The target was a bacterial DUF4440 domain-containing protein.

Target sequence: MVLPPELARVLTDYEAYWKAGDAAALARLFTDDGFVLPPGQPLVRGRAAIQKLYTGPGSPLSLRAFAYAMHGKVGYIIGGFSPERGTPDEGKFTLTLRKDKHGRWLIVSDMDNFNRRRP

Starting nanobody, numbered sequentially along the chain: QVQLQESGGGLVQAGGSLRLSCAASGRTDDDLRVAWFRQTPGKEREFVAAIFWSDGYTLYADSVKGRLTISRGNAKNTVSLQMNVLKPDDTAVYYCAASLFMSASKYDYWGQGTQVTVSS

Predicted structure:
């Protein structure tokens, strides 16, 4: 799957900041009132809370897009994540996106869960 | 918090075998995701293998498929990496990493590493 450059940058920046452990940069990929919907935990809302959620050491990450769409200032990406390109995905995600007044696509919500075979 | 301690590294000739172990202590449960990464100087850490503790599901990097096996160890809260048919390219510091299955996708806990050196 090939994403348009403006959407591809969202995933590329996410990977880079995740690997670097840069929680502030990760949080800035979200809208001011954005959401993270992590597996098995209550939702996390707003950049400050998202930055706190992501605080910690950097970790390897590879994101692959399976599908996307854009209409006006709203869009989405559906994809999978793994610890390294070329390995099977550990889980999958959906991103809801909005385009801001400067033309940047920001994450409104980020929901993921693991590809666990048994409960 | 979770603490991880690797053991089993050392020097081995090409074609030989080593068994690495990772012991987890602290607040652990059946939902741990445990992985091995390796790193050579000047490179990013490379994924080797992972196991989801609760159901035993495993993942392997292509570079080690068929030669390395990750498994739950005999002792509670241990994970093993059996390394067979070792190649000089397998020389690296091997790190154990873990995350709570119920947390974000990040590996939040890392061991100090154990050196594996494969001589030709």
């Amino acid at each position: 799957m090939v994403l348009p450059p403006e959407l591809a940058r969202v995933l590329t920046d996410y990977e880079a900041y995740w690997k670097a452990g840069d929680a502030a940069a990760l949080a800035r990929l979200f809208t001011d009132d954005g959401f993270v919907l992590p597996p098995g935990q209550p939702l996390v809302r707003g950049r400050a809370a998202i930055q706190k959620l992501y605080t910690g050491p950097g970790s390897p990450l590879s994101l692959r897009a399976f599908a996307y769409a854009m209409h006006g200032k709203v869009g989405y990406i559906i994809g999978g994540f793994s610890p390294e390109r070329g390995t099977p995905d550990e889980g999958k995600f959906t991103l809801t996106l909005r385009k801001d007044k400067h033309g940047r696509w920001l994450i409104v919500s980020d929901m993921d869960n693991f590809n666990r075979r048994r409960p | 918090q979770v603490q991880l301690q690797e053991s089993g590294g050392g020097l081995v000739q090409a074609g030989g075998s080593l068994r690495l172990s990772c012991a987890a202590s602290g607040r652990t449960d059946d939902d741990l995701r445990v992985a091995w990464f390796r790193q050579t100087p000047g490179k990013e850490r490379e994924f080797v293998a992972a196991i989801f503790w609760s159901d035993g599901y495993t993942l392997y990097a292509d570079s080690v498929k068929g030669r390395l096996t990750i498994s739950r160890g005999n002792a509670k809260n241990t994970v093993s990496l059996q390394m067979n048919v070792l190649k000089p390219d397998d020389t690296a510091v091997y790190y154990c990493a873990a995350s709570l299955f119920m947390s974000a996708s990040k590996y939040d806990y890392w061991g100090q590493g154990t050196q594996v050196t494969v001589s030709s």

All structures and binding outcomes here were computer predictions, and none was measured in an experiment.

The first mutant changed the nanobody's serine 54 to threonine in CDR2 and tyrosine 107 to phenylalanine in CDR3. Ser54 had hydrogen-bonded to target Arg116, while Tyr107 had bonded to target Glu90 and, through its backbone, to Ser59. The prediction ranked the mutant level with the starting design, which remained the incumbent. Thr54 kept the bond to Arg116, and Phe107 kept the backbone bond but lost the one to Glu90. The tyrosine hydroxyl therefore looked dispensable in this setting.

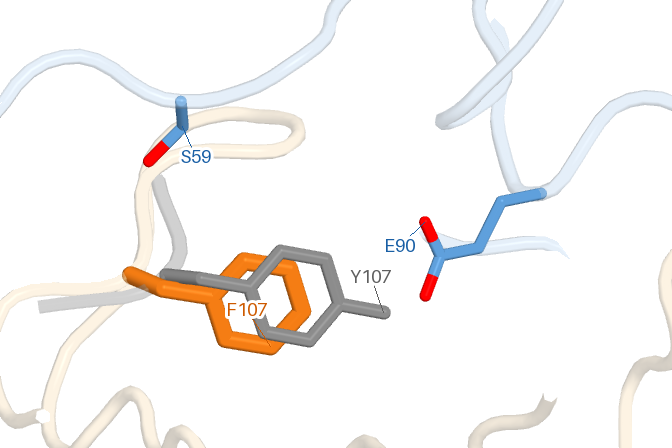
Tyrosine 107 to phenylalanine beside target Ser59 and Glu90, with the old side chain gray, the new one orange and target residues blue. Each close-up shows one of several predicted models, with close polar atoms joined by dashes; the text goes by what most predictions agree on, which may be fewer bonds.

The next mutant combined arginine 33 to aspartate in CDR1 with serine 105 to methionine in CDR3. Arg33 had formed a salt bridge with target Glu90 and lain against Phe114, and Ser105 had touched target Phe81. By the model, this mutant was far less likely to bind, and it was dropped. No reliable pose emerged. An aspartate facing Glu90 would replace attraction with repulsion, and methionine might have crowded the space beside Phe81, but the two effects could not be separated.

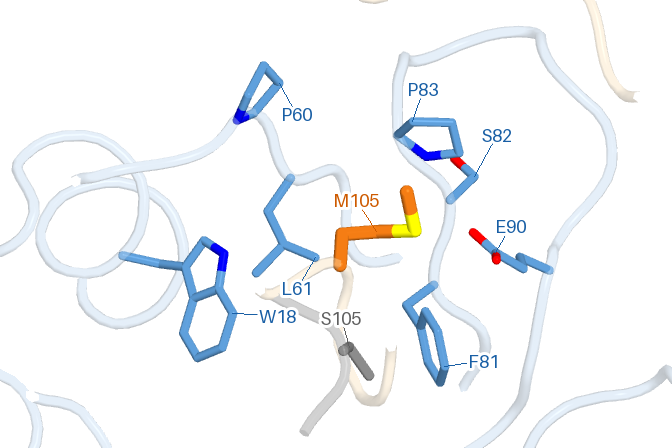
Serine 105 to methionine, with target residues including Trp18, Pro60, Phe81 and Glu90.

Phenylalanine 101 to leucine altered a CDR3 residue that had rested on target Phe114 and Arg116. Predicted binding was essentially unchanged, and the incumbent stayed. Leu101 held on to Phe114 but not Arg116. Nearby, the binder's Lys106 gained packing against target Ser59, while a few other contacts lapsed, including that of binder Trp110 with target Pro60. A smaller hydrophobic side chain seemed adequate here.

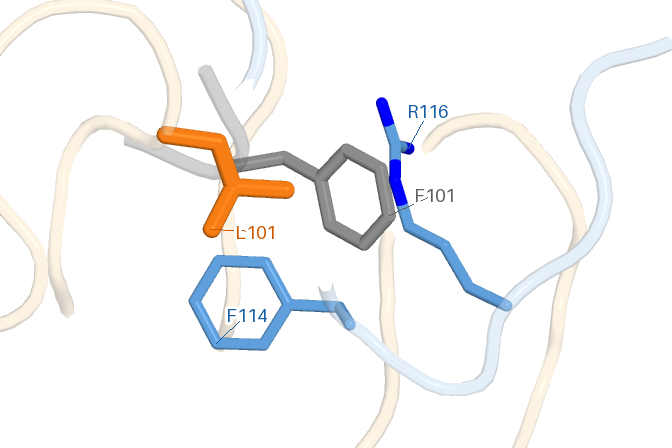
Phenylalanine 101 to leucine, with target Phe114 and Arg116.

Serine 103 to threonine and lysine 106 to threonine came together in CDR3. Ser103 had only grazed target Pro39, Gln41 and Phe114. Lys106 had packed against target Trp18 and Gly56 and hydrogen-bonded to the backbone of Tyr54, Gly56 and Pro57. The pair was predicted to diminish binding sharply and was discarded. The model could not place this nanobody with confidence. Losing the lysine was the likelier cause, since threonine is too short to make the same contacts, though neither mutation was tested alone.

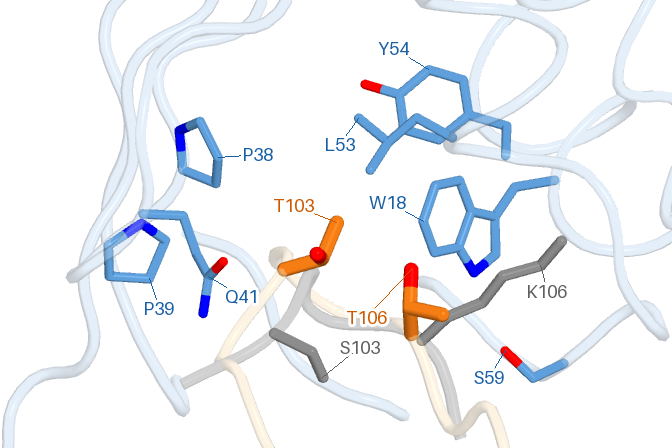
Lysine 106 to threonine and serine 103 to threonine, with target residues including Trp18, Pro39, Gln41 and Tyr54.

Serine 54 to aspartate put a negative charge on the CDR2 residue that had hydrogen-bonded to target Arg116. It came out even in the prediction and was not kept. Asp54 formed a salt bridge with Arg116, but the binder's Asp31 lost its own. Since binder Asp55 already paired with that arginine too, another carboxylate probably just traded one partner for another.

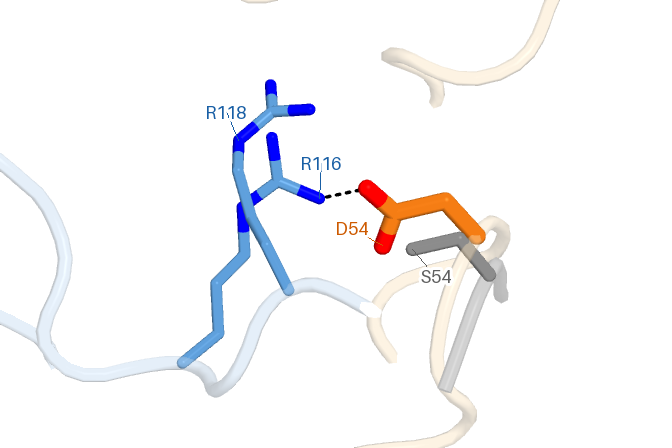
Serine 54 to aspartate, with target Arg116 and Arg118.

Lysine 106 to glutamate reversed the charge of the binder residue that had lain on target Trp18 and bonded to the backbone from Tyr54 to Pro57. The result was a large predicted loss, and the starting design stood. There was again no trustworthy pose, and this time a single mutation was responsible. Lysine can lay its long carbon chain against an aromatic ring and donate hydrogen bonds to backbone carbonyls. Glutamate is shorter and cannot donate those bonds, which plausibly cost the loop an anchor.

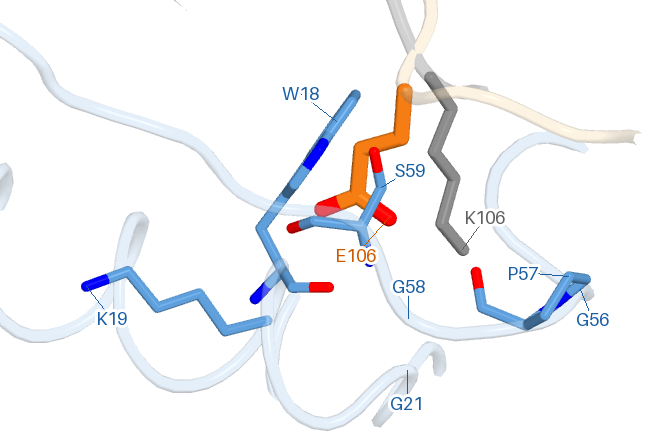
Lysine 106 to glutamate, with the mutant laid onto the earlier design's pose near target Trp18, Gly56, Pro57 and Ser59.

Serine 103 to isoleucine enlarged the CDR3 residue that had merely brushed target Pro39, Gln41 and Phe114. This mutant ranked higher and became the incumbent. Ile103 packed against target Trp18 and Leu53, and its neighbors rearranged. Binder Ala104 took over contact with target Phe81 from Ser105, Ser105 replaced Tyr107 as a hydrogen-bond partner of target Glu90, and Lys106 settled against target Tyr54. The isoleucine apparently covered a hydrophobic patch that serine had been too small and polar to use.

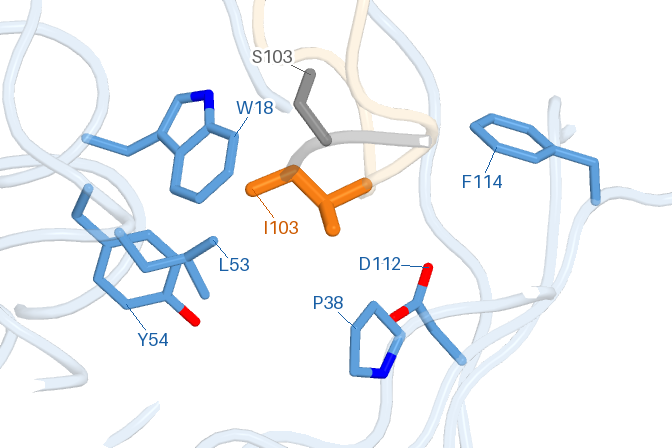
Serine 103 to isoleucine, with the old binder laid onto the new pose near target Trp18, Leu53, Tyr54 and Phe114.

Alanine 104 to proline followed, at a CDR3 position that had touched target Trp18 and Phe81. The model found the mutant about as likely to bind as the incumbent, so alanine stayed. Pro104 gave up Trp18 and lay against target Pro39, Phe81, Asp112 and Phe114. The ring evidently fitted, but its wider contacts brought no predicted advantage.

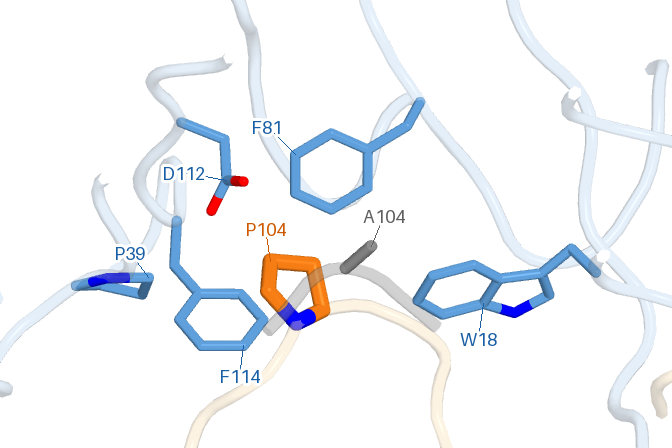
Alanine 104 to proline, with target Trp18, Pro39, Phe81, Asp112 and Phe114.

Phenylalanine 101 to leucine was then made in the Ile103 background, where the binder's Phe101 had no consistent contact with the target. It came out ahead in the prediction and was carried forward. Leu101 packed against target Phe114, which binder Met102 stopped touching, and binder Arg33 regained packing against target Glu90. The rearranged loop may have accommodated leucine more easily than a rigid ring, which would explain why the same mutation had earlier been neutral.

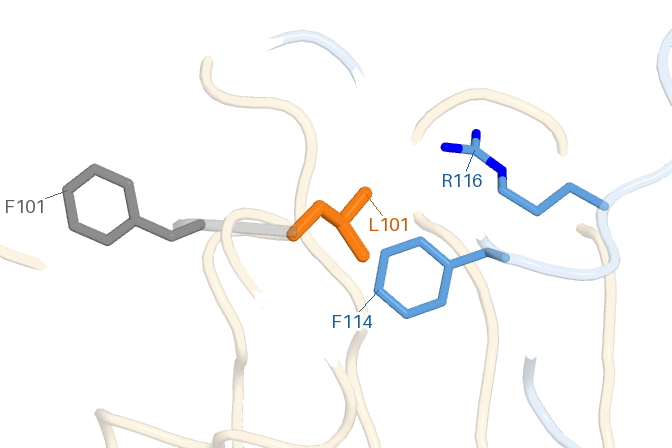
Phenylalanine 101 to leucine in the Ile103 background, with target Phe114 and Arg116.

Aspartate 108 to asparagine removed a charge from a CDR3 residue that had lightly touched target Thr55, Gly56 and Pro57. The mutant ranked lower and was set aside. Asn108 still skimmed Thr55 and Pro57, but binder Lys106 lost its packing against target Tyr54. The aspartate may have helped position the lysine, although its own slight contacts did not explain the result.

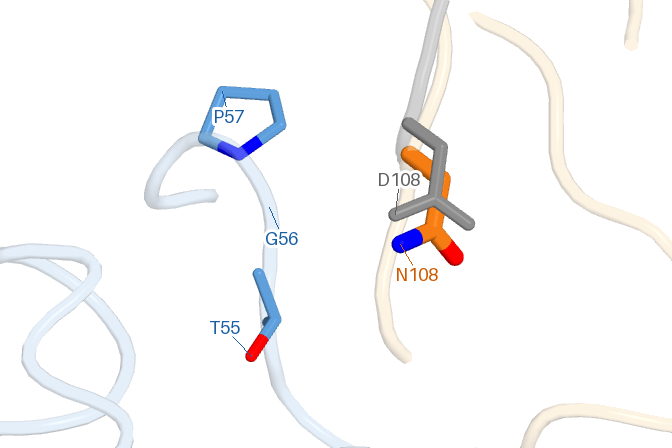
Aspartate 108 to asparagine, with target Thr55, Gly56 and Pro57.

Tryptophan 53 to leucine changed a CDR2 residue that had made no lasting contact with the target. It was predicted neither to boost nor to diminish binding, and the incumbent was retained. Leu53 made no steady contact either, consistent with a position outside the interface.

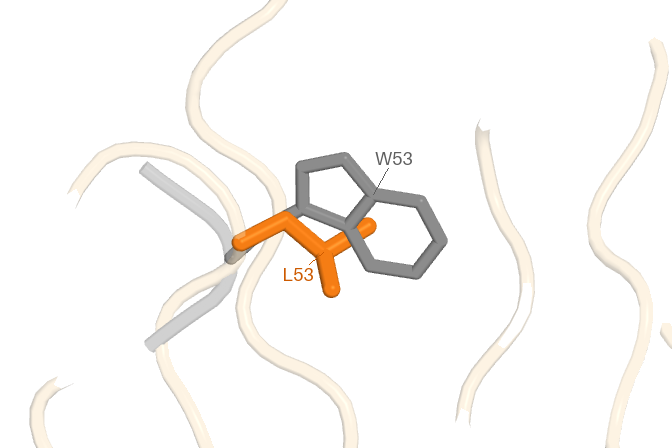
Tryptophan 53 to leucine, with no target residue close enough to be drawn.

Another CDR3 mutant paired alanine 104 to proline with serine 105 to glycine. Ala104 had packed on target Trp18 and Phe81 and made a backbone hydrogen bond to Asp112, while Ser105 had bonded to target Glu90. The pair gave a predicted gain, and both mutations entered the incumbent. Pro104 lay against target Pro39, Phe81, Asp112, Asn113 and Phe114, and Gly105 made only glancing contacts. Glycine may have let the backbone turn so that the proline seated better. Proline alone had been neutral, but that was before Leu101 arrived, so the credit could not be assigned to glycine.

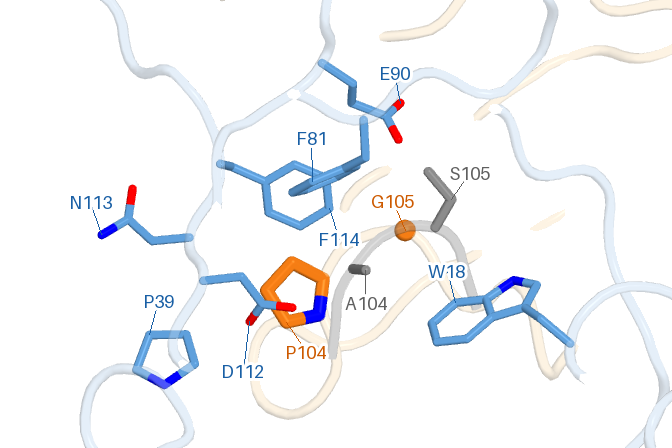
Alanine 104 to proline and serine 105 to glycine, with target residues including Pro39, Phe81, Glu90 and Phe114.

Arginine 33 to lysine in CDR1 was combined with aspartate 55 to threonine and glycine 56 to asparagine in CDR2. Arg33 had paired with target Glu90 and packed on Phe114, Asp55 had paired with target Arg116, and the binder's Gly56 had no steady partner. The mutant fell far behind in the prediction and was rejected. Lys33 kept its salt bridge but lost Phe114, Thr55 scarcely reached Arg116, and Asn56 found no regular contact. The pose shifted, moving framework Phe37 from target Pro60 and Pro83 to Pro57. Losing arginine's flat stacking surface or the aspartate's charge could each have contributed, as could losing glycine's flexibility.

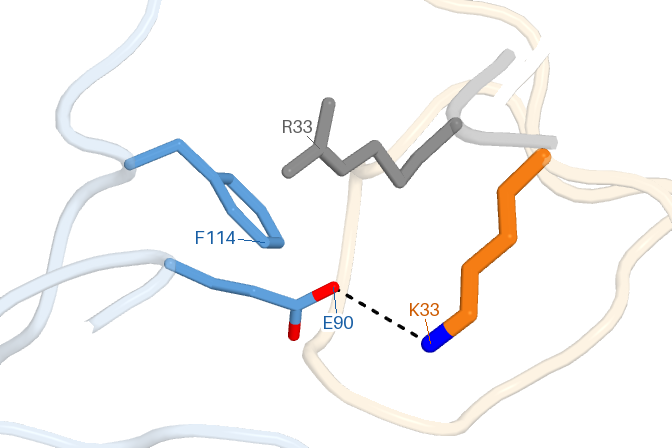
Arginine 33 to lysine, with target Glu90 and Phe114.

Aspartate 55 to glycine and lysine 106 to serine shortened side chains in CDR2 and CDR3. Asp55 had made its salt bridge to target Arg116, and Lys106 had packed on target Trp18 and Tyr54 while bonding to the Tyr54 backbone. The model judged this mutant much less likely to bind, and the incumbent held. The nanobody adopted a different pose, with Gly55 out of steady contact and Ser106 only brushing Trp18. Two separate anchors had probably gone at once, leaving the share of each unknown.

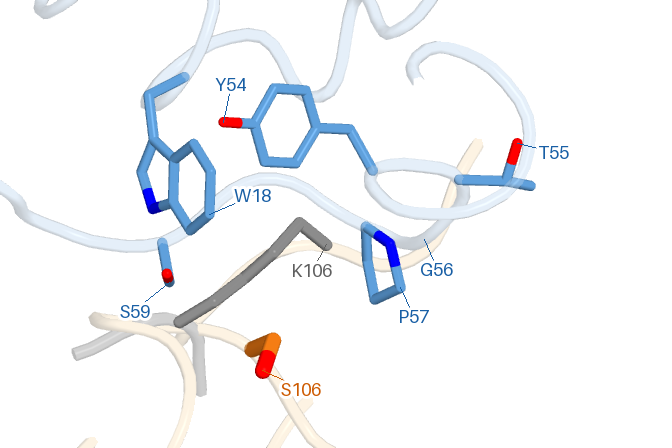
Lysine 106 to serine, with target residues including Trp18, Tyr54, Gly56 and Pro57.

A mutant spanning all three CDRs carried aspartate 29 to serine, phenylalanine 52 to methionine and methionine 102 to serine. Asp29 had no stable contact, Phe52 had lain against target Phe114 and Arg116, and Met102 had touched target Gln41. Together these were predicted to boost binding, and all were adopted. Each new residue had the same partners as before, or still none for Ser29, while binder Ile103 lost touch with target Tyr54 and binder Leu59 with target Thr87. The contacts did not account for the gain or single out a mutation.

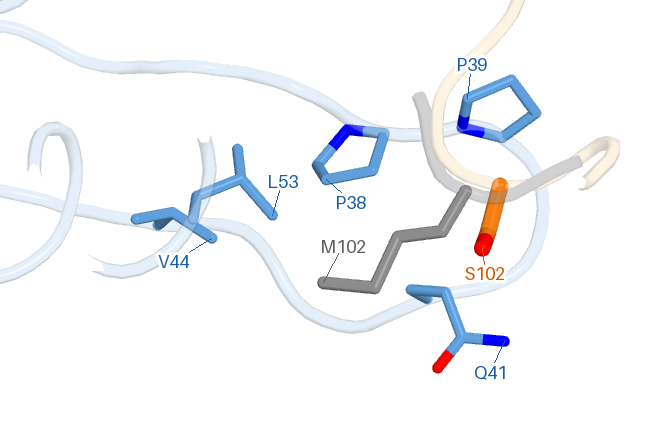
Methionine 102 to serine, with target residues including Pro39, Gln41 and Leu53.

Tyrosine 107 to leucine replaced the CDR3 residue that had hydrogen-bonded to target Glu90 and, by its backbone, to Ser59. It ranked far lower in the prediction and was not kept. Leu107 preserved the backbone bond and lost the bond to Glu90. Phenylalanine had done the same without a predicted penalty, which suggested that the aromatic ring mattered more than the hydroxyl. That comparison was imperfect, because phenylalanine had been tried in the starting design and alongside another mutation.

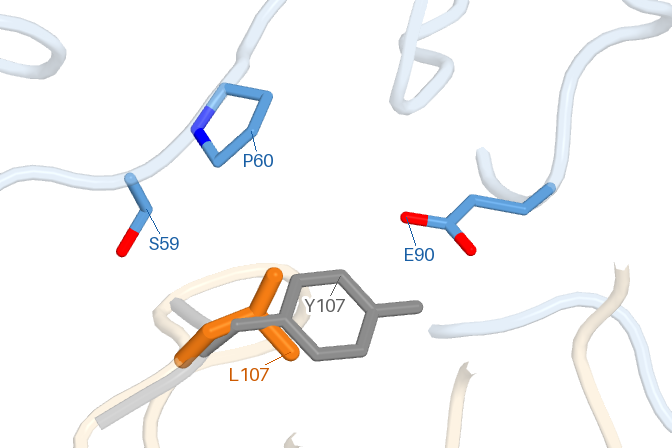
Tyrosine 107 to leucine, with target Ser59, Pro60 and Glu90.

The best design overall carried Ser29, Met52, Leu101, Ser102, Ile103, Pro104 and Gly105. Its interface was modelled with confidence, and by the model it was far more likely to bind than the starting nanobody.

Final sequence: QVQLQESGGGLVQAGGSLRLSCAASGRTSDDLRVAWFRQTPGKEREFVAAIMWSDGYTLYADSVKGRLTISRGNAKNTVSLQMNVLKPDDTAVYYCAASLLSIPGKYDYWGQGTQVTVSS

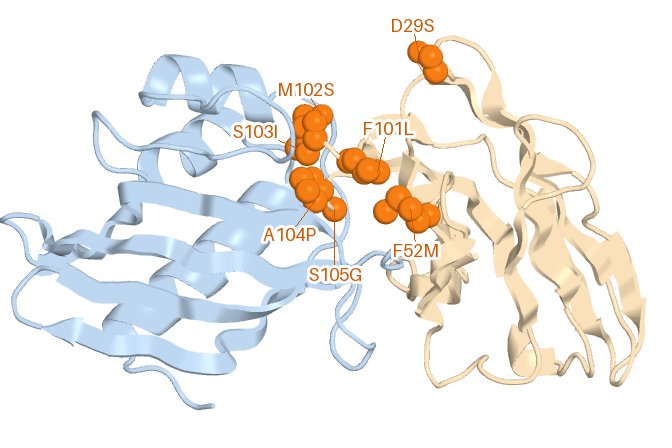
The whole final complex, with the target pale blue, the binder pale orange and side chains that differ from the start as orange spheres.

Against this target, the predictions favored a CDR3 that fitted hydrophobic surfaces closely: isoleucine at binder position 103 by target Leu53, leucine at 101 on target Phe114, and proline at 104 on target Phe81 and Phe114, paired with glycine at 105. They also favored keeping Lys106 against target Trp18 and the Tyr54 backbone, an aromatic ring at 107, and aspartate at 108. Outside CDR3, the preferred designs kept Arg33 at target Glu90 and Phe114, and Asp55 at target Arg116, although those positions were only changed in combination with others. Framework Phe37, Phe47 and Trp110, never mutated, covered the target surface around Pro60 and Pro83. Binder positions 53 and 54 tolerated the substitutions tried, but extra negative charge toward Arg116 brought no predicted benefit. The changes to avoid were shortening or reversing the charge of Lys106, removing the ring at 107, neutralizing Asp108 and, less certainly, replacing Arg33 or Asp55.